User: The target is 2-amino-4-hydroxy-6-hydroxymethyldihydropteridine diphosphokinase from Gammaproteobacteria.

Target sequence: MALLTLGLGSNLEPGHHIALALDALQACFGELVLSEVFESEAVGFQGGNFLNMVVAADTHLPLDDISQLIKALEARCGRQRDQQRFSSRTLDVDILTYGDLQGEHHGILLPRPEITVNAYVLWPMSQVCPDRIDPQSGHTYRALWAAYDRSKQQLWPVDFRWCGRQLLLSKTHEDPPQPE

Starting minibinder: QDFQEELFERIRRIFIELFKELSRSSGGNSRVREAILLLFELFFRFEDAKEEYQRRRRRRRRRR

Expert: All structures here are modelled, and their effects on binding are predicted by scoring, not measured.

User: What does methionine in place of the binder's Glu47, in helix 2, do?

Expert: Computed binding goes up. Glu47 holds a negative charge near the target's Asp23, whereas methionine rests against that residue uncharged. Relief of repulsion probably outweighs the loss of a hydrogen bond between binder Asp48 and target Gln80. This mutant becomes the incumbent, the design that further substitutions build on.

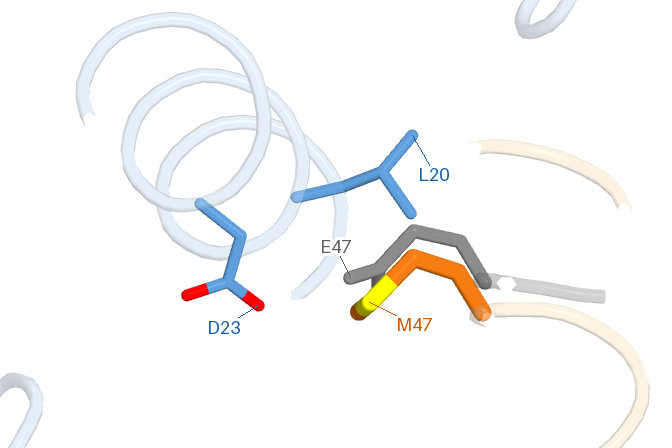
Methionine (orange) in place of Glu47 (gray), with target Leu20 and Asp23 (blue). In every panel, a dashed line is a polar contact in that particular model; a bond that most other predictions lack is treated as absent in the text.

User: And tryptophan in place of Ser23, in helix 1, with tyrosine in place of Phe44, in helix 2?

Expert: This mutant is far inferior by the score. In the incumbent, Ser23 meets target Leu61, and Phe44 lies against target Ala24, Leu73 and Arg76. The mutant cannot be placed reliably, so crowding by tryptophan or an awkwardly buried tyrosine hydroxyl is only a guess.

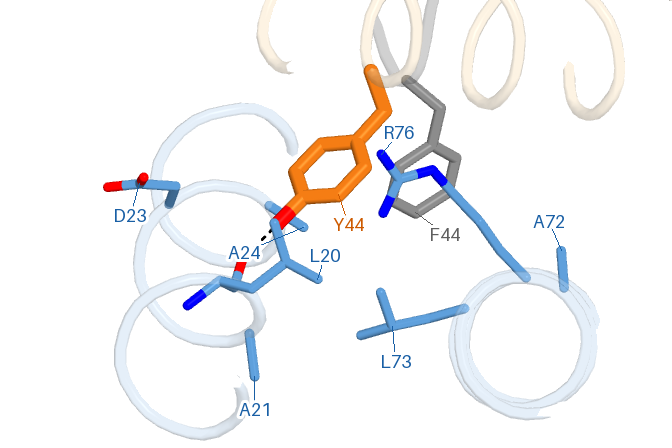
Tyrosine in place of Phe44, with target residues including Ala24, Leu73 and Arg76.

User: What about leucine in place of Phe40 and alanine in place of Arg61, both in helix 2?

Expert: Computed binding goes up sharply, and both join the incumbent. Phe40 touches target Ala24, Cys28, Leu69, Ala72 and Leu73, while leucine keeps only Leu69. Binder Phe44 also loses target Ala24, and binder position 61 has no lasting contact either way. These thinner contacts do not explain the gain, and neither substitution can be credited alone.

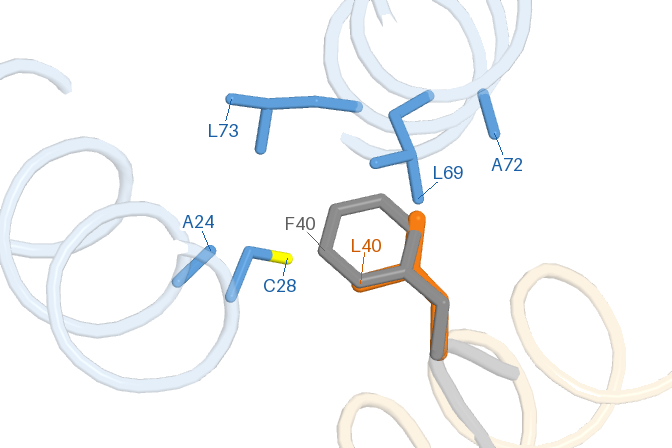
Leucine in place of Phe40, with target Ala24, Cys28, Leu69, Ala72 and Leu73.

User: How does threonine in place of Phe19, in helix 1, fare?

Expert: It sends computed binding far down, so the incumbent stays. Phe19 covers target Ala27 and Cys28, and with threonine the modelled arrangement is uncertain. A small, polar side chain probably cannot cover this nonpolar patch.

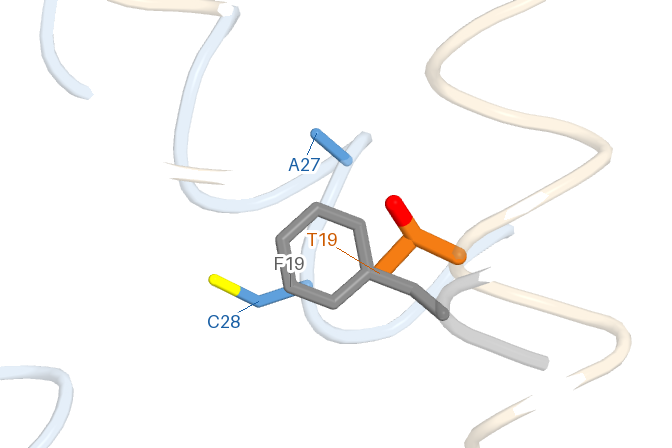
Threonine in place of Phe19, with target Ala27 and Cys28.

User: Valine in place of Arg24, in helix 1, with histidine in place of Phe44?

Expert: By the score, the pair is far inferior. Valine settles against target His60, which arginine only grazes, and histidine retains the phenylalanine's contacts with target Leu73 and Arg76. The contacts show no clear cause, though a more polar ring may suit that leucine poorly.

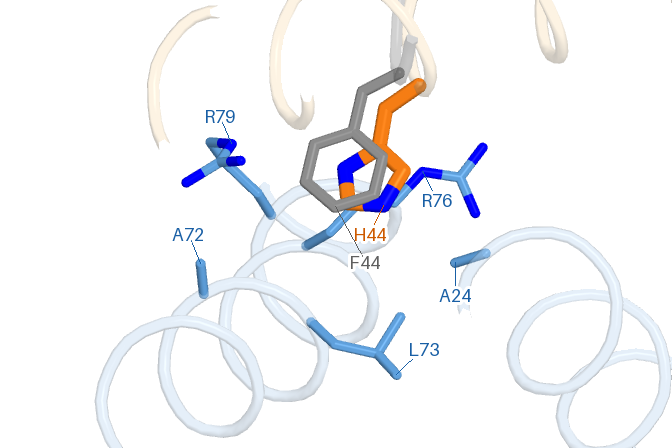
Histidine in place of Phe44, with target residues including Leu73 and Arg76.

User: What follows from alanine in place of Leu40 and glutamate in place of Asp48, in helix 2?

Expert: Computed binding goes down steeply. The incumbent's Leu40 contacts target Leu69, and its Asp48 forms a salt bridge with target Arg76, but the mutant yields no trustworthy complex. Alanine may be too short, or the longer acid may misplace its charge.

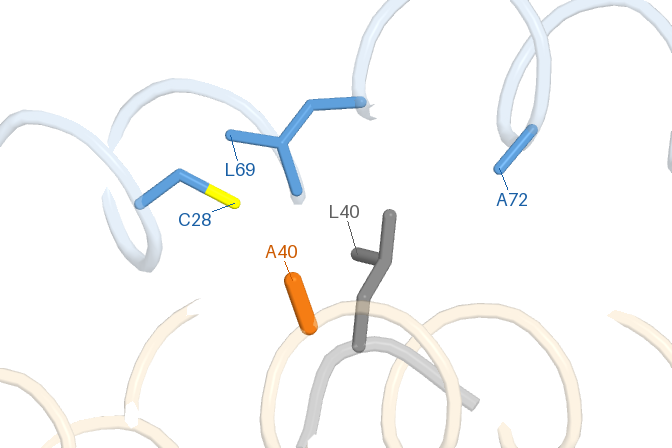
Alanine in place of Leu40, with target Cys28, Leu69 and Ala72.

User: And tryptophan in place of Ile36, in helix 2?

Expert: That is far inferior to the incumbent by the score. Tryptophan keeps isoleucine's contact with target Leu69 and adds target Asp65, while binder Glu51 gains a hydrogen bond to target His16. However, binder Leu37 loses target Leu69, suggesting that the bulky ring disturbs its neighbor's packing.

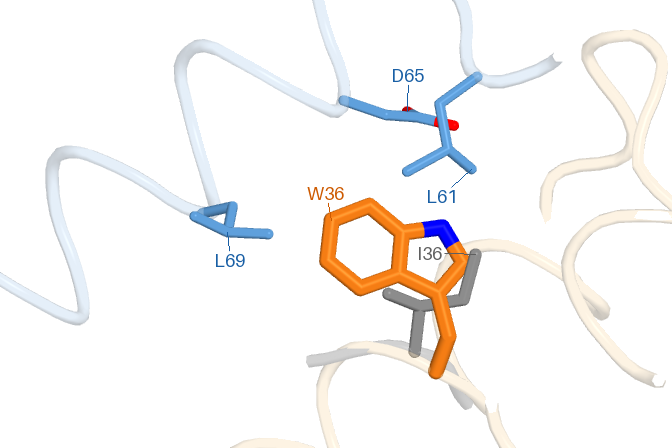
Tryptophan in place of Ile36, with target Leu61, Asp65 and Leu69.

User: What of isoleucine in place of Leu40, plus glutamine in place of Glu51, also in helix 2?

Expert: Together they take computed binding a long way down. Leu40 leans on target Leu69, while Glu51 only skims target His16, and the mutant's placement is too uncertain to read. Isoleucine's branch near the backbone may fit badly, but glutamine could contribute too.

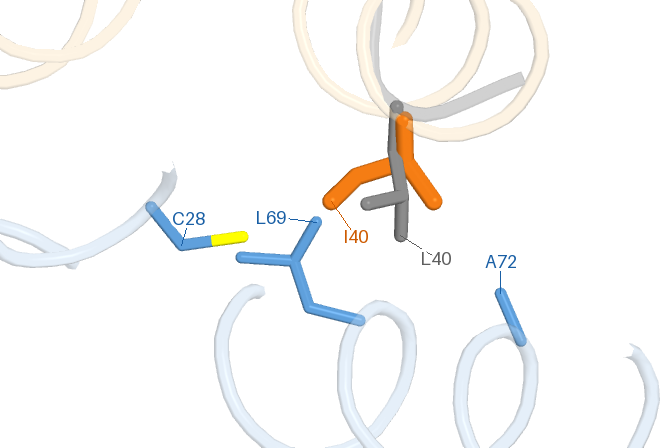
Isoleucine in place of Leu40, with target Cys28, Leu69 and Ala72.

User: Isoleucine in place of Gly27, in the loop, and methionine in place of Leu37, in helix 2?

Expert: The score marks this mutant as far inferior. Methionine preserves leucine's contacts with target Gln68 and Leu69. Glycine brushes target Pro62, and isoleucine adds only a faint touch on target His60. Binder Ser26 loses its hydrogen bond to target Asp65, perhaps because the loop needs glycine's flexibility, although neither substitution is isolated.

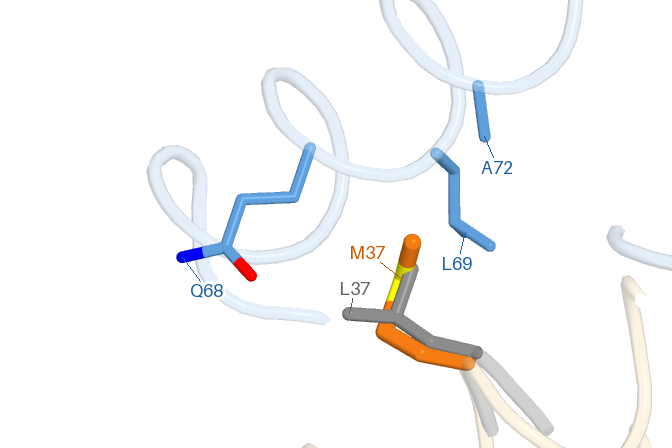
Methionine in place of Leu37, with target Gln68, Leu69 and Ala72.

User: How about valine in place of Phe19 and lysine in place of Ser23?

Expert: Computed binding goes down heavily. The original residues cover target Ala27, Cys28 and Leu61, and no dependable arrangement emerges with their replacements. Valine, like threonine, may be too small for binder position 19, though lysine's share is unknown.

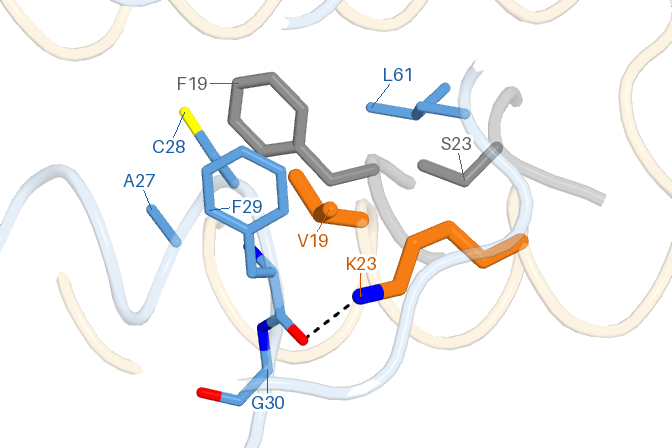
Lysine in place of Ser23 and valine in place of Phe19, with target residues including Ala27, Cys28 and Leu61.

User: And leucine in place of Ile16, in helix 1, with glutamine in place of Arg33, in helix 2?

Expert: This combination is greatly inferior by the score. Leucine contacts target Ala27 just as isoleucine does. Glutamine still reaches target Asp64 and Asp65, but through hydrogen bonds instead of arginine's salt bridges. Losing the positive charge beside two acids seems the likelier cause.

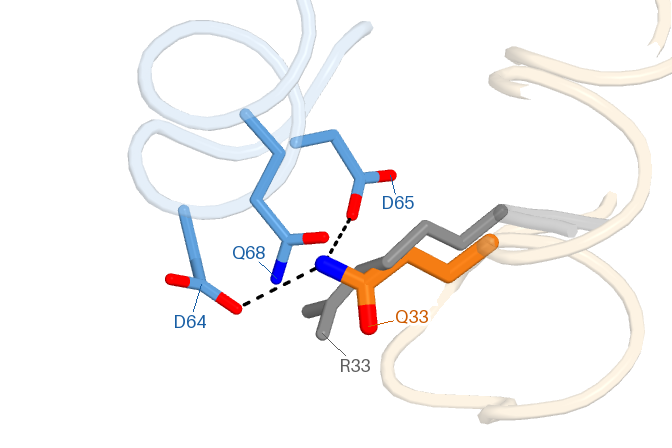
Glutamine in place of Arg33, with target Asp64, Asp65 and Gln68.

User: What happens with leucine in place of Phe43 and aspartate in place of Phe44, in helix 2?

Expert: Computed binding goes far down. Phe43 spans target Asp23, Ala24 and Ala27, and Phe44 meets target Leu73 and Arg76. The mutant has no reliable placement, but removing both rings and bringing a charge to a largely nonpolar surface plausibly undermines the packing.

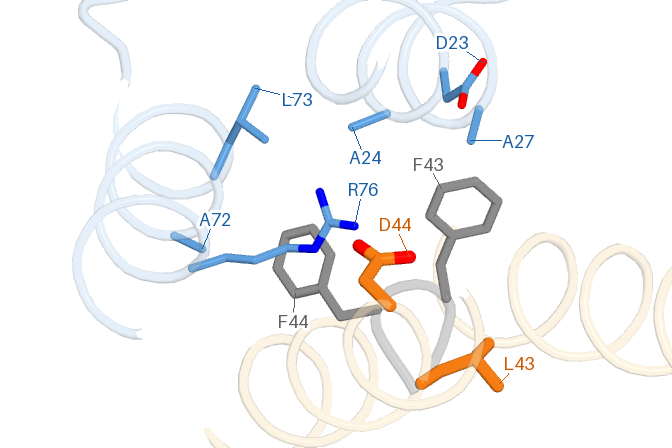
Aspartate in place of Phe44 and leucine in place of Phe43, with target residues including Ala24, Ala27, Leu73 and Arg76.

User: Leucine in place of Ile36 and arginine in place of Lys50, both in helix 2?

Expert: The mutant is superior by the score and becomes the incumbent. Isoleucine rests on target Leu69, whereas leucine only grazes target Leu61, Asp65 and Leu69. Binder position 50 has no persistent contact before or after, and binder Ile16 gains one with target Gln26. The binder may sit a little differently, but the contacts leave the cause open.

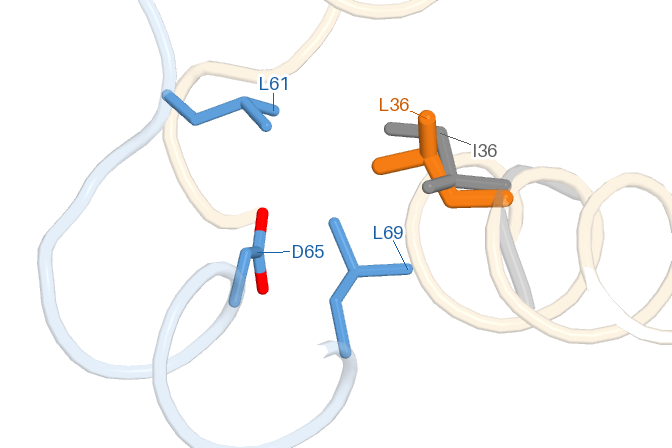
Leucine in place of Ile36, with target Leu61, Asp65 and Leu69.

User: What does glycine in place of Arg63, near the end of helix 2, do?

Expert: Computed binding is about level, and the incumbent stays. Neither residue holds a contact with the target, which probably explains the indifference.

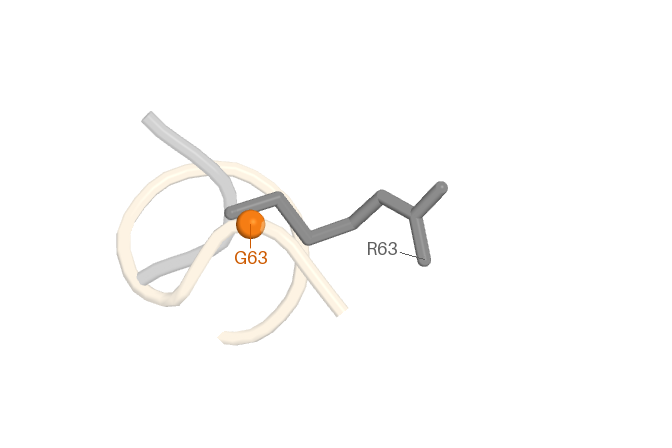
Glycine in place of Arg63, with no target residue near enough to draw.

User: And alanine in place of Ile16 with aspartate in place of Glu51?

Expert: By the score it roughly ties the incumbent, which is kept. Ile16's contact with target Gln26 gives way to alanine's light touch on target Ala27. Aspartate lacks Glu51's faint contact with target His16, and binder Arg12 loses its hydrogen bond to target Gln26. These interactions appear dispensable.

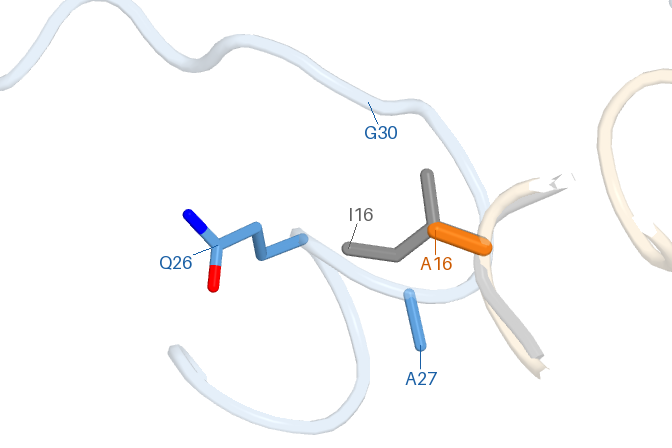
Alanine in place of Ile16, with target Gln26, Ala27 and Gly30.

User: Which design is best overall, and what does this target want?

Expert: The incumbent carrying Leu36, Leu40, Met47, Arg50 and Ala61 is best. It is far superior to the start by the score, with a confidently predicted interface.

Its sequence: QDFQEELFERIRRIFIELFKELSRSSGGNSRVREALLLLLELFFRFMDAREEYQRRRRRRARRR

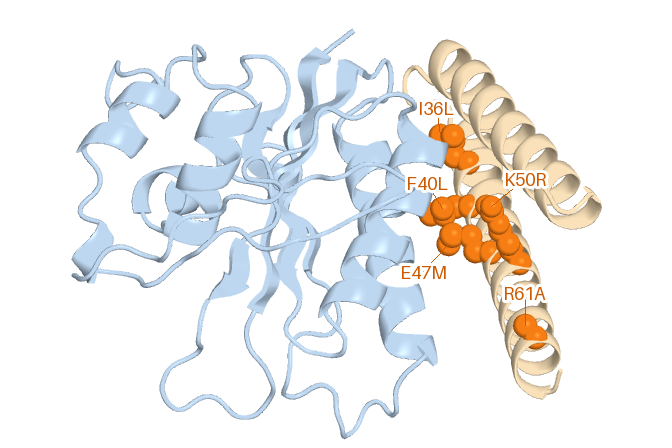
The final complex, with the target pale blue, the binder pale orange and side chains that differ from the start as orange spheres.

The predictions favor a hydrophobic binder face against the target's helices: Phe19 on target Ala27 and Cys28, Phe43 on target Asp23, Ala24 and Ala27, Phe44 on target Ala72, Leu73 and Arg76, and Leu37 and Leu40 on target Leu69. Around it they favor matched charges, with Arg33 facing target Asp64 and Asp65, Asp48 facing target Arg76, and neutral Met47 beside target Leu20 and Asp23.

On the binder, they disfavor an acid at 47, a small side chain at 19 and a bulky ring at 36. Less certainly, since the evidence comes from paired substitutions, they favor keeping Ser23, Gly27 and Arg33, and avoiding alanine or isoleucine at 40 and more polar side chains at 44.